# A nanobody against human MEX3C: reading the interface

The surface this nanobody covers is mostly one face of a helix, where a stretch rich in charged side chains gives way to methionines, an isoleucine and an alanine. It belongs to human MEX3C, an RNA-binding E3 ubiquitin ligase. All structures and outcomes here come from computation, with nothing measured by experiment.

Target sequence: MGHHHHHHMSPNLPGQTTVQVRVPYRVVGLVVGPKGATIKRIQQQTHTYIVTPSRDKEPVFEVTGMPENVDRAREEIEMHIAMRTG

Starting nanobody: QVQLVESGGGSVQAGGSLRLSCAASGVSEPPRIMGWFRQAPGKQREFVAAISLKRGKTYYADSVKGRFTITRDNAKNTMYLQMDSLKPEDTAVYYCNAFATNSGGEISLYWGQGTQVTVSS

The predicted pose of the binder on its target:
């Protein structure tokens, strides 16, 4: 989520988008990482804001940012899963 | 149906080289991520290398850095693993995987059948 001082009343800043990234339930903790370190690193590296799913909710990460950055963050989440689910 | 087909496995002496290929078919859009895992007899499957097909960013297990190189050919939905300076401990069945979208639009992680690599000392 991001608010900005603009005349549009939107939860996103102008030009930003939010994408839902669904993962298997069993890997939510893997994506978040110890003390949230993995998901925080992805946020910093991709310049996105990521909302982690609650334990009792759908296993969906909400990723907000500029479209290219959101796509990079989705890829980092998927790559992290791919490298560790062998 | 999504299929991943590995090729290029075989036997080689230590210090030698092999090149593996993995081709994806049956996808409704190009795979975003492809990678290699390996499993030696009596051991768990372990990560080897991965590549983003869109961006070309690569990842390697520490045990293969500097010896293995993963590359892509997006026109063929194919990735390659060039394996140089092979050691007996590289002996394993090598599996490719991919995040891919099937004909129904569902994304999942798919696996190939594996190709044997044997390195003799």

Residues are numbered sequentially along each chain, without an antibody numbering scheme. At the start, the binder's R32, K54, R55 and K57 form salt bridges with the target's D71, E75, E76 and E78, while its I33, F37, F47, Y59 and F99 cover the more hydrophobic stretch around target M79, I81, A82 and M83. Every replacement is in the binder, and each mutant is made from and compared with the incumbent, the best design so far.

## CDR1 and the target helix

Q: Is the R32Q/F99M mutant predicted to retain less affinity than the starting design?

A: Yes, it is predicted to retain far less. In CDR1, R32 forms a salt bridge with target E78 and lies against target R74, whereas neutral glutamine only grazes E78. In CDR3, methionine touches the same target residues as F99: E78, I81 and A82. The lost charge pair is a plausible cause, but this mutant cannot separate the two replacements.

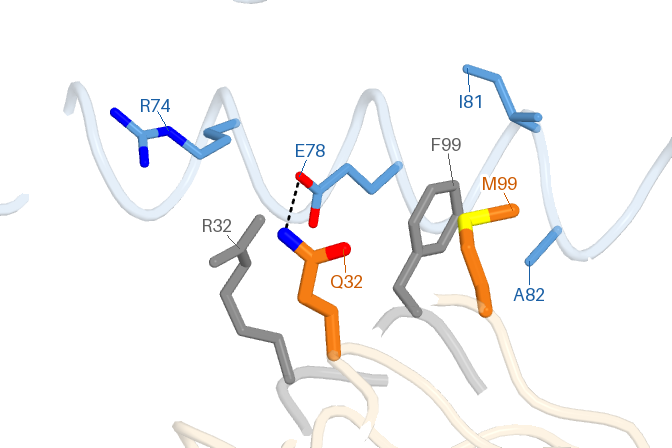
R32Q and F99M near target R74, E78, I81 and A82, with old side chains in gray, new ones in orange and target residues in blue. Here and below, any dashes link polar atoms that lie close in one sampled model; the description keeps to bonds found in a majority of the models.

Q: How about R32Y: good idea or bad idea for binding?

A: Bad idea; predicted binding drops sharply. The model finds no reliable placement for this mutant, so there are no new contacts to read. Tyrosine cannot reproduce the salt bridge to target E78, and its rigid ring may suit this charged surface poorly. The incumbent stays.

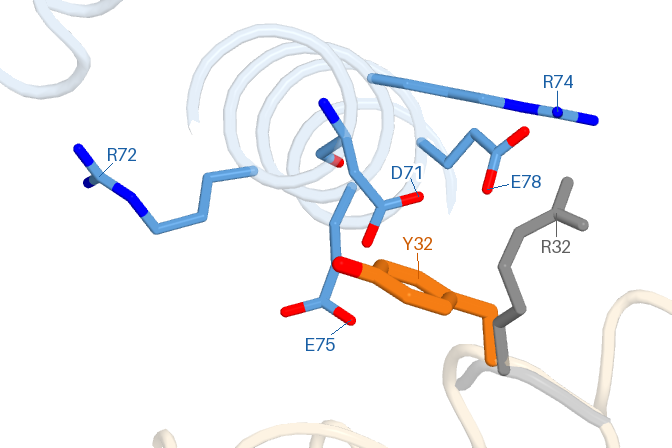
R32Y, laid onto the earlier design's pose, near target D71, R74, E75 and E78.

Q: Is I33V an upgrade over the incumbent for predicted binding?

A: Yes, it's a predicted upgrade. Isoleucine at this CDR1 position rests on target E75 and M79, while valine, one carbon smaller, rests on E78 and M79. Two salt bridges appear nearby, from binder E29 to target R74 and from binder R32 to target D71, although binder A50 leaves M79. The smaller side chain may let the loop settle differently in this design. I33V is carried forward.

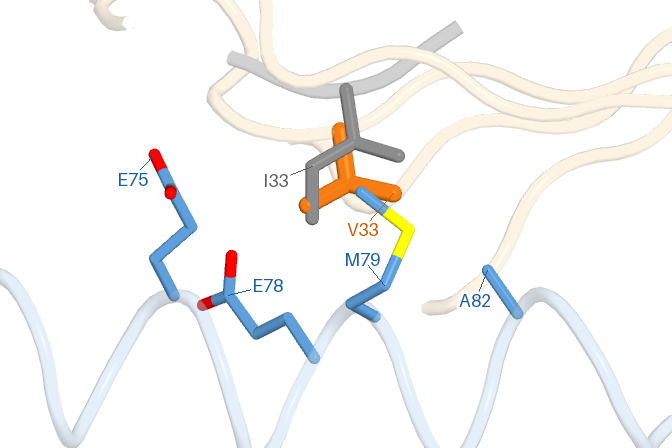
I33V beside target E75, E78, M79 and A82.

## CDR2 and CDR3 along the helix

Q: If we make S52T/E106Y, do we lose predicted affinity?

A: Yes, predicted affinity falls steeply. In the incumbent, S52 of CDR2 hydrogen-bonds to target E75, and E106 of CDR3 has no stable partner on the target. The mutant cannot be placed with confidence. Threonine's extra methyl group might crowd a close polar contact, but neither replacement can be singled out.

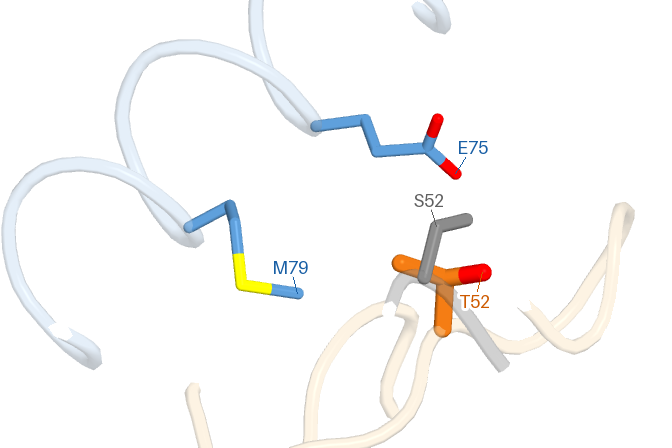
S52T beside target E75 and M79.

Q: Is the L109I mutant predicted to retain less affinity than the incumbent?

A: Yes, it is predicted to retain less. Both isomers at this CDR3 position lean on target T85, so the local contact does not explain the drop. Elsewhere, binder E106 and I107 reach target R22 and E78, but the E29 and R32 salt bridges that came with I33V disappear, and binder F99 leaves target P24. Moving a branch point may shift the surrounding loops. L109 stays for now.

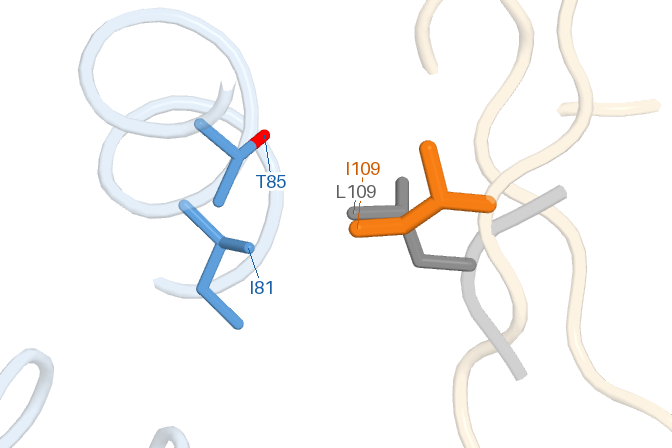
L109I beside target I81 and T85.

Q: And R55S/T101V: good idea or bad idea for binding?

A: Bad idea; the modelled affinity is much lower. R55 in CDR2 forms salt bridges with target D71 and E75 and lies along R72, while serine manages just a hydrogen bond to E75. Position 101 in CDR3 makes no lasting contact as threonine or valine. The E29 and R32 bridges to target R74 and D71 also go. Removing a positive charge from an acidic patch is a likely cost, though T101V may contribute.

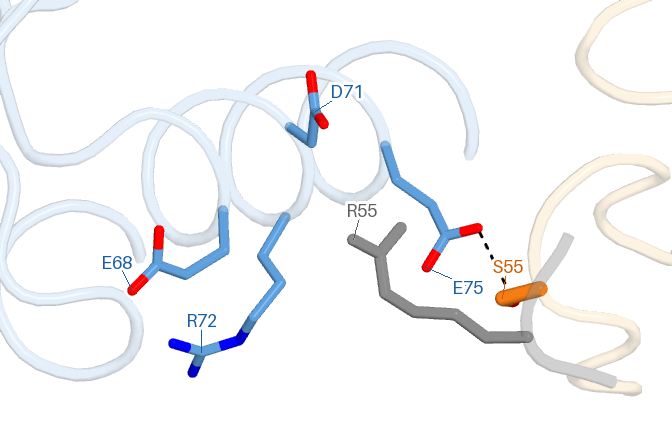
R55S near target E68, D71, R72 and E75.

Q: Is F99L an upgrade over the incumbent for predicted binding?

A: Yes, the model makes it an upgrade. Leucine touches the same target residues as the incumbent's phenylalanine: P24, E78 and I81. Binder I107 gains contact with target V23, while R32 loses its bridge to target D71. These changes do not clearly explain the gain, but a smaller aliphatic side chain may fit between the target's helix and loop more easily than a ring. F99L joins the incumbent.

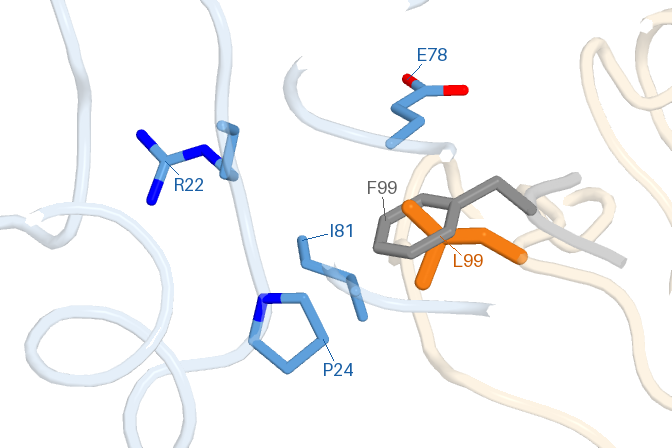
F99L near target R22, P24, E78 and I81.

## The CDR3 side of the interface

Q: If we make E106Y/L109I, do we lose predicted affinity?

A: No, we are predicted to gain it. Where E106 has no steady partner, tyrosine lies against target R22, V23 and P59 and hydrogen-bonds to target E58, as suits a ring tipped with a hydroxyl. I109 touches target I81 as well as T85, and binder I107 forms a backbone-to-backbone hydrogen bond with R22. CDR3 thus grips the strand and loops beside the helix.

Both replacements are carried forward, and the credit belongs to the pair. Each has already appeared in a poorer mutant, so their value seems to depend on the residues around them.

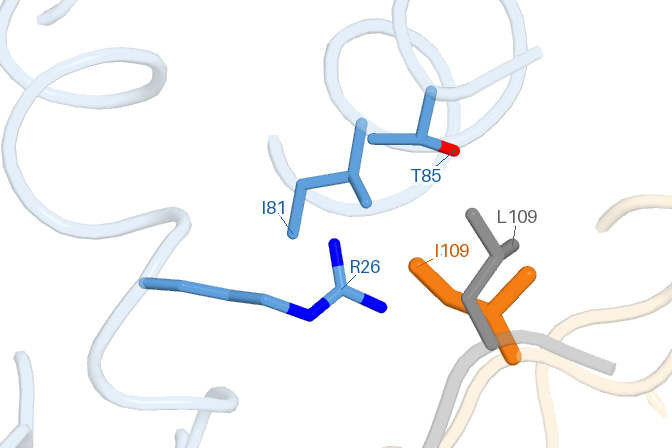
L109I near target R26, I81 and T85.

Q: Is the N97P/Y106W mutant predicted to retain less affinity than the incumbent?

A: Yes, much less by prediction. N97, at the base of CDR3, hydrogen-bonds to the backbone of target A82, and proline makes no stable contact. Tryptophan keeps target R22 and V23 and reaches P24, but gives up P59 and the bond to E58. Binder framework residues F37 and R45 also lose target M83 and G86. Each replacement removes a hydrogen bond, and proline may distort the loop, so either could be responsible.

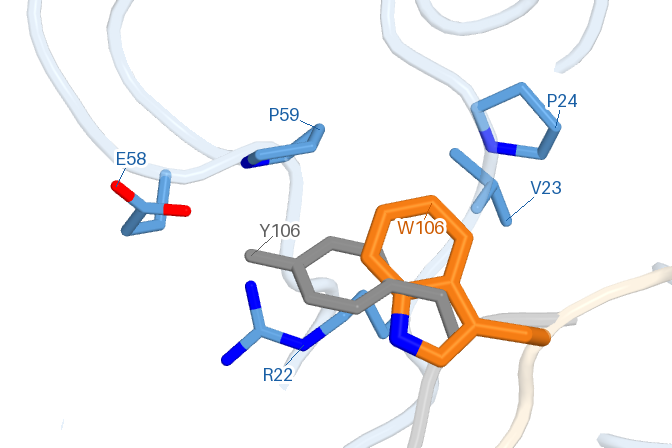
Y106W near target R22, V23, P24, E58 and P59.

Q: What about R32G/Y106P: good idea or bad idea for binding?

A: Bad idea; computed affinity falls a long way. In this incumbent R32 bridges both target D71 and E78, whereas glycine hardly reaches E78. Proline keeps only target R22 from the tyrosine's partners. Two separate footholds shrink at once, and their shares of the loss are unknown.

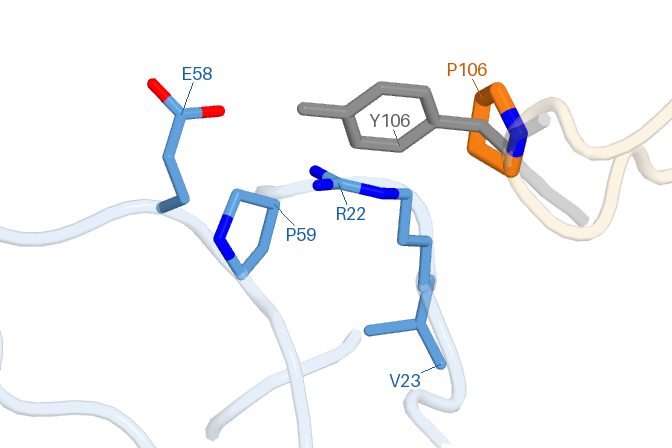
Y106P near target R22, V23, E58 and P59.

## CDR2 and the acidic patch

Q: Is R55K an upgrade over the incumbent for predicted binding?

A: No, it's a large predicted downgrade. R55 now forms salt bridges with target E68, D71 and E75. Lysine makes none of them and is left against the positively charged target R72, while binder K57 loses its bridge to target E76. Charge alone is apparently insufficient: arginine's broad guanidinium group can engage several carboxylates in a way that a single amine struggles to match.

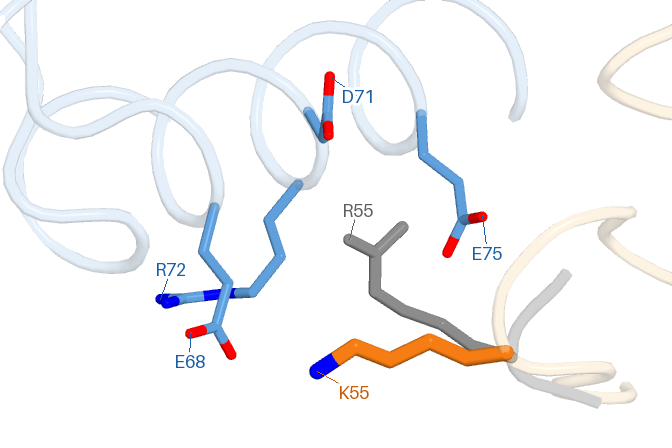
R55K near target E68, D71, R72 and E75.

Q: If we make K57R, do we lose predicted affinity?

A: No, predicted affinity is about the same. Either side chain at this CDR2 position forms a salt bridge with target E76, though binder R55 loses its link to target E68 in the mutant. With only one partner to satisfy, position 57 seems to accept either positive group. The incumbent keeps K57.

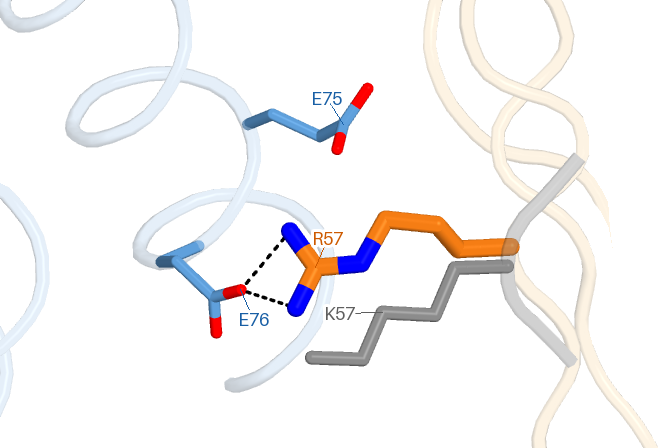
K57R beside target E75 and E76.

## CDR3 between strand and helix

Q: Is the I107P mutant predicted to retain less affinity than the incumbent?

A: Yes, it retains less in the model. I107 hydrogen-bonds through its backbone to target R22 and rests its side chain on target E78. Proline touches R22 and V23 but loses both original interactions, and binder L99 trades target I81 for P24. Proline has no backbone NH and restricts the chain's shape, either of which could spoil pairing with the strand.

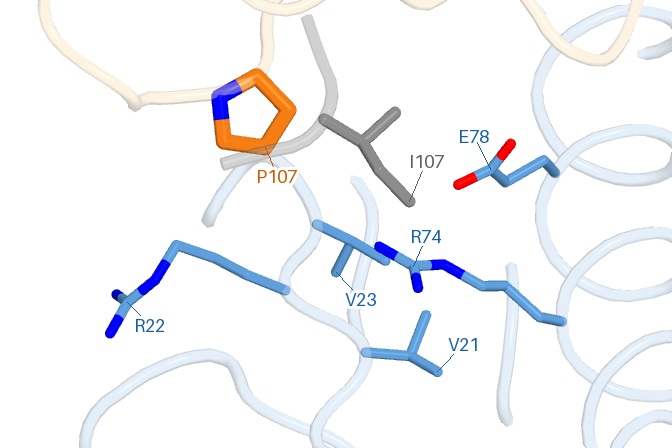
I107P near target V21, R22, V23, R74 and E78.

Q: Take L99W: good idea or bad idea for binding?

A: Bad idea; predicted binding weakens greatly. Leucine sits against target E78, I81 and A82. Tryptophan gives up A82, reaches V23 and hydrogen-bonds to the backbone of E78. Meanwhile, binder F37, K57 and Y106 lose their links to target M83, E76 and E58, respectively. The bulky ring may push the binder out of position, which fits leucine's earlier advantage over phenylalanine.

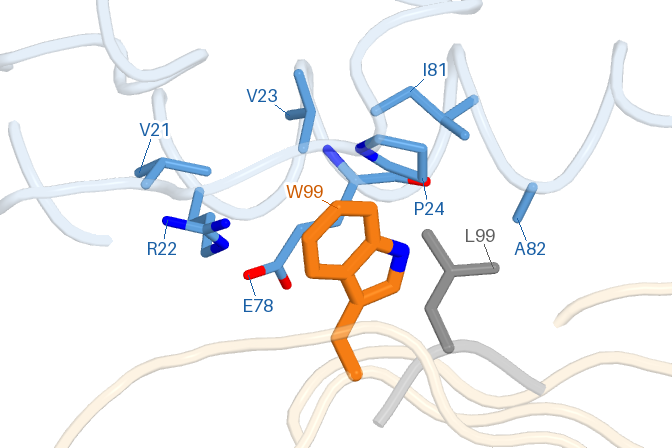
L99W near target V23, P24, E78, I81 and A82.

Q: Is I107D an upgrade over the incumbent for predicted binding?

A: No, it's a steep downgrade by prediction. Aspartate gains a salt bridge with target R74, but puts its negative charge near target E78 and loses the backbone bond to R22. Binder L99 comes off target I81 and A82, and Y106 loses its bond to target E58. One new charge pair seems poor compensation for repulsion and a loosened CDR3.

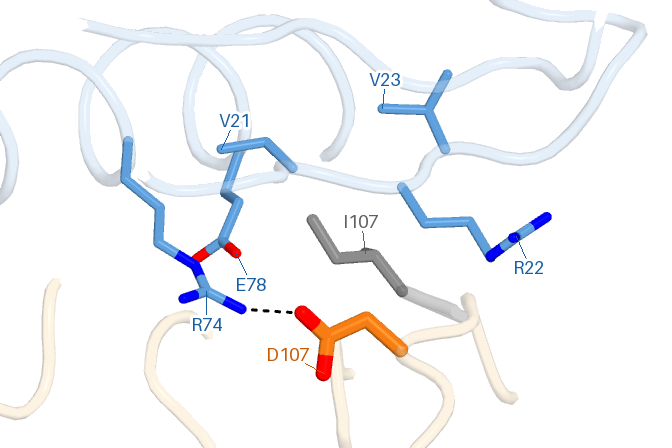
I107D near target R22, V23, R74 and E78.

## CDR1 over the middle of the helix

Q: If we make R32K, do we lose predicted affinity?

A: Yes, predicted affinity falls. Lysine still touches target E78 and remains near the like charge of target R74, but forms neither of arginine's salt bridges to D71 and E78. Binder R55 also loses its bridge to target E68. As at position 55, arginine's shape appears to matter along with its charge.

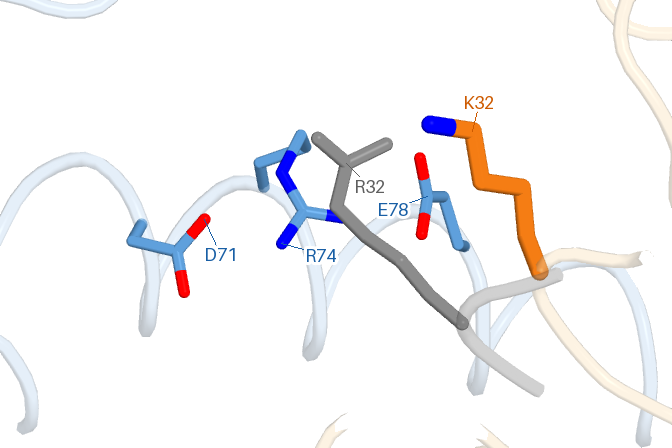
R32K near target D71, R74 and E78.

Q: Is the V33L/Y106I mutant predicted to retain less affinity than the incumbent?

A: Yes, the prediction is far less. Leucine keeps valine's contacts with target E78 and M79. Isoleucine only brushes target R22, losing the tyrosine's hold on V23, P59 and E58, and the backbone bond from binder I107 to R22 goes too. The larger change in contacts points toward position 106, but V33L is not tested alone.

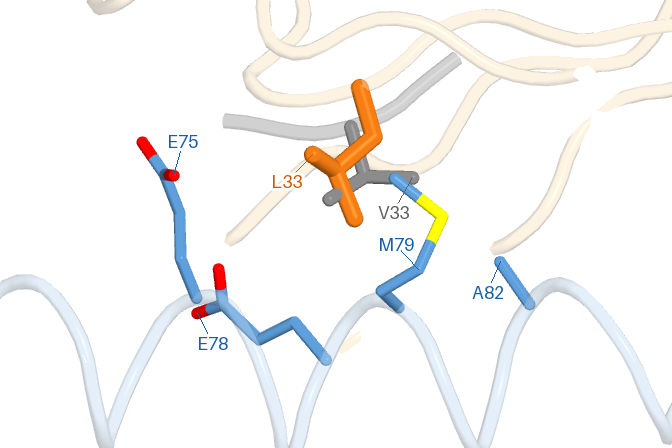
V33L beside target E75, E78, M79 and A82.

Q: And V33I: good idea or bad idea for binding?

A: Neither, really. Predicted binding holds about steady, and both side chains rest on target E78 and M79. This reverses the earlier I33V replacement without an evident cost, suggesting that valine's advantage depends on the rest of the design and fades once CDR3 has changed. The incumbent keeps V33.

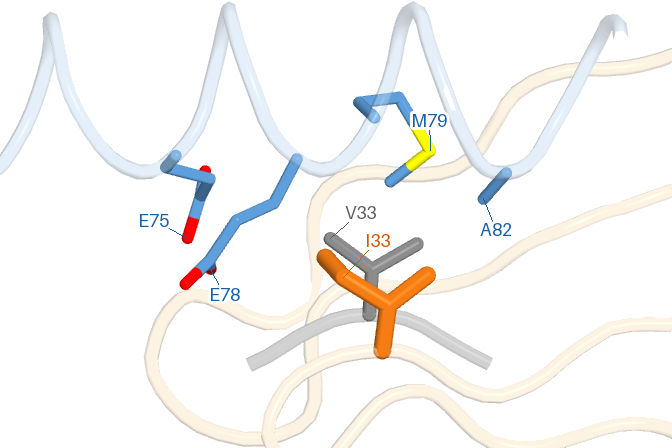
V33I beside target E75, E78, M79 and A82.

## What this surface asks of a binder

The best design overall carries I33V/F99L/E106Y/L109I. Its interface is modelled with confidence, and its predicted binding is far better than that of the start.

Final nanobody: QVQLVESGGGSVQAGGSLRLSCAASGVSEPPRVMGWFRQAPGKQREFVAAISLKRGKTYYADSVKGRFTITRDNAKNTMYLQMDSLKPEDTAVYYCNALATNSGGYISIYWGQGTQVTVSS

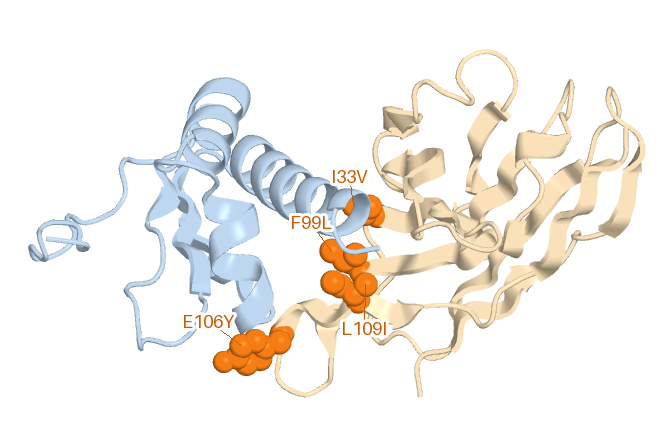
The whole final complex, with the target in pale blue, the binder in pale orange and side chains that differ from the start as orange spheres.

On the charged part of the helix, the predictions favor arginine at binder positions 32 and 55, each bridging more than one of the target's E68, D71, E75 and E78. Position 57, paired with target E76, accepts lysine or arginine. Binder S52 and K54 add links to target E75 and D71, though neither is tested alone.

On the hydrophobic stretch, they favor moderate aliphatic side chains: valine or isoleucine at binder position 33 against target M79, and leucine at 99 against target I81 and A82. Binder F37, F47, Y59 and W111, never varied here, cover the target from M79 to G86, and N97 bonds to the backbone of target A82.

Beside the helix, they favor the binder's Y106 and I109 as a pair, with the tyrosine reaching target R22, V23, E58 and P59, and I107 pairing its backbone with R22.

The predictions argue against lysine at binder positions 32 and 55, tyrosine at 32, tryptophan at 99, and proline or aspartate at 107. They also disfavor gaining one contact at the expense of several others across the interface.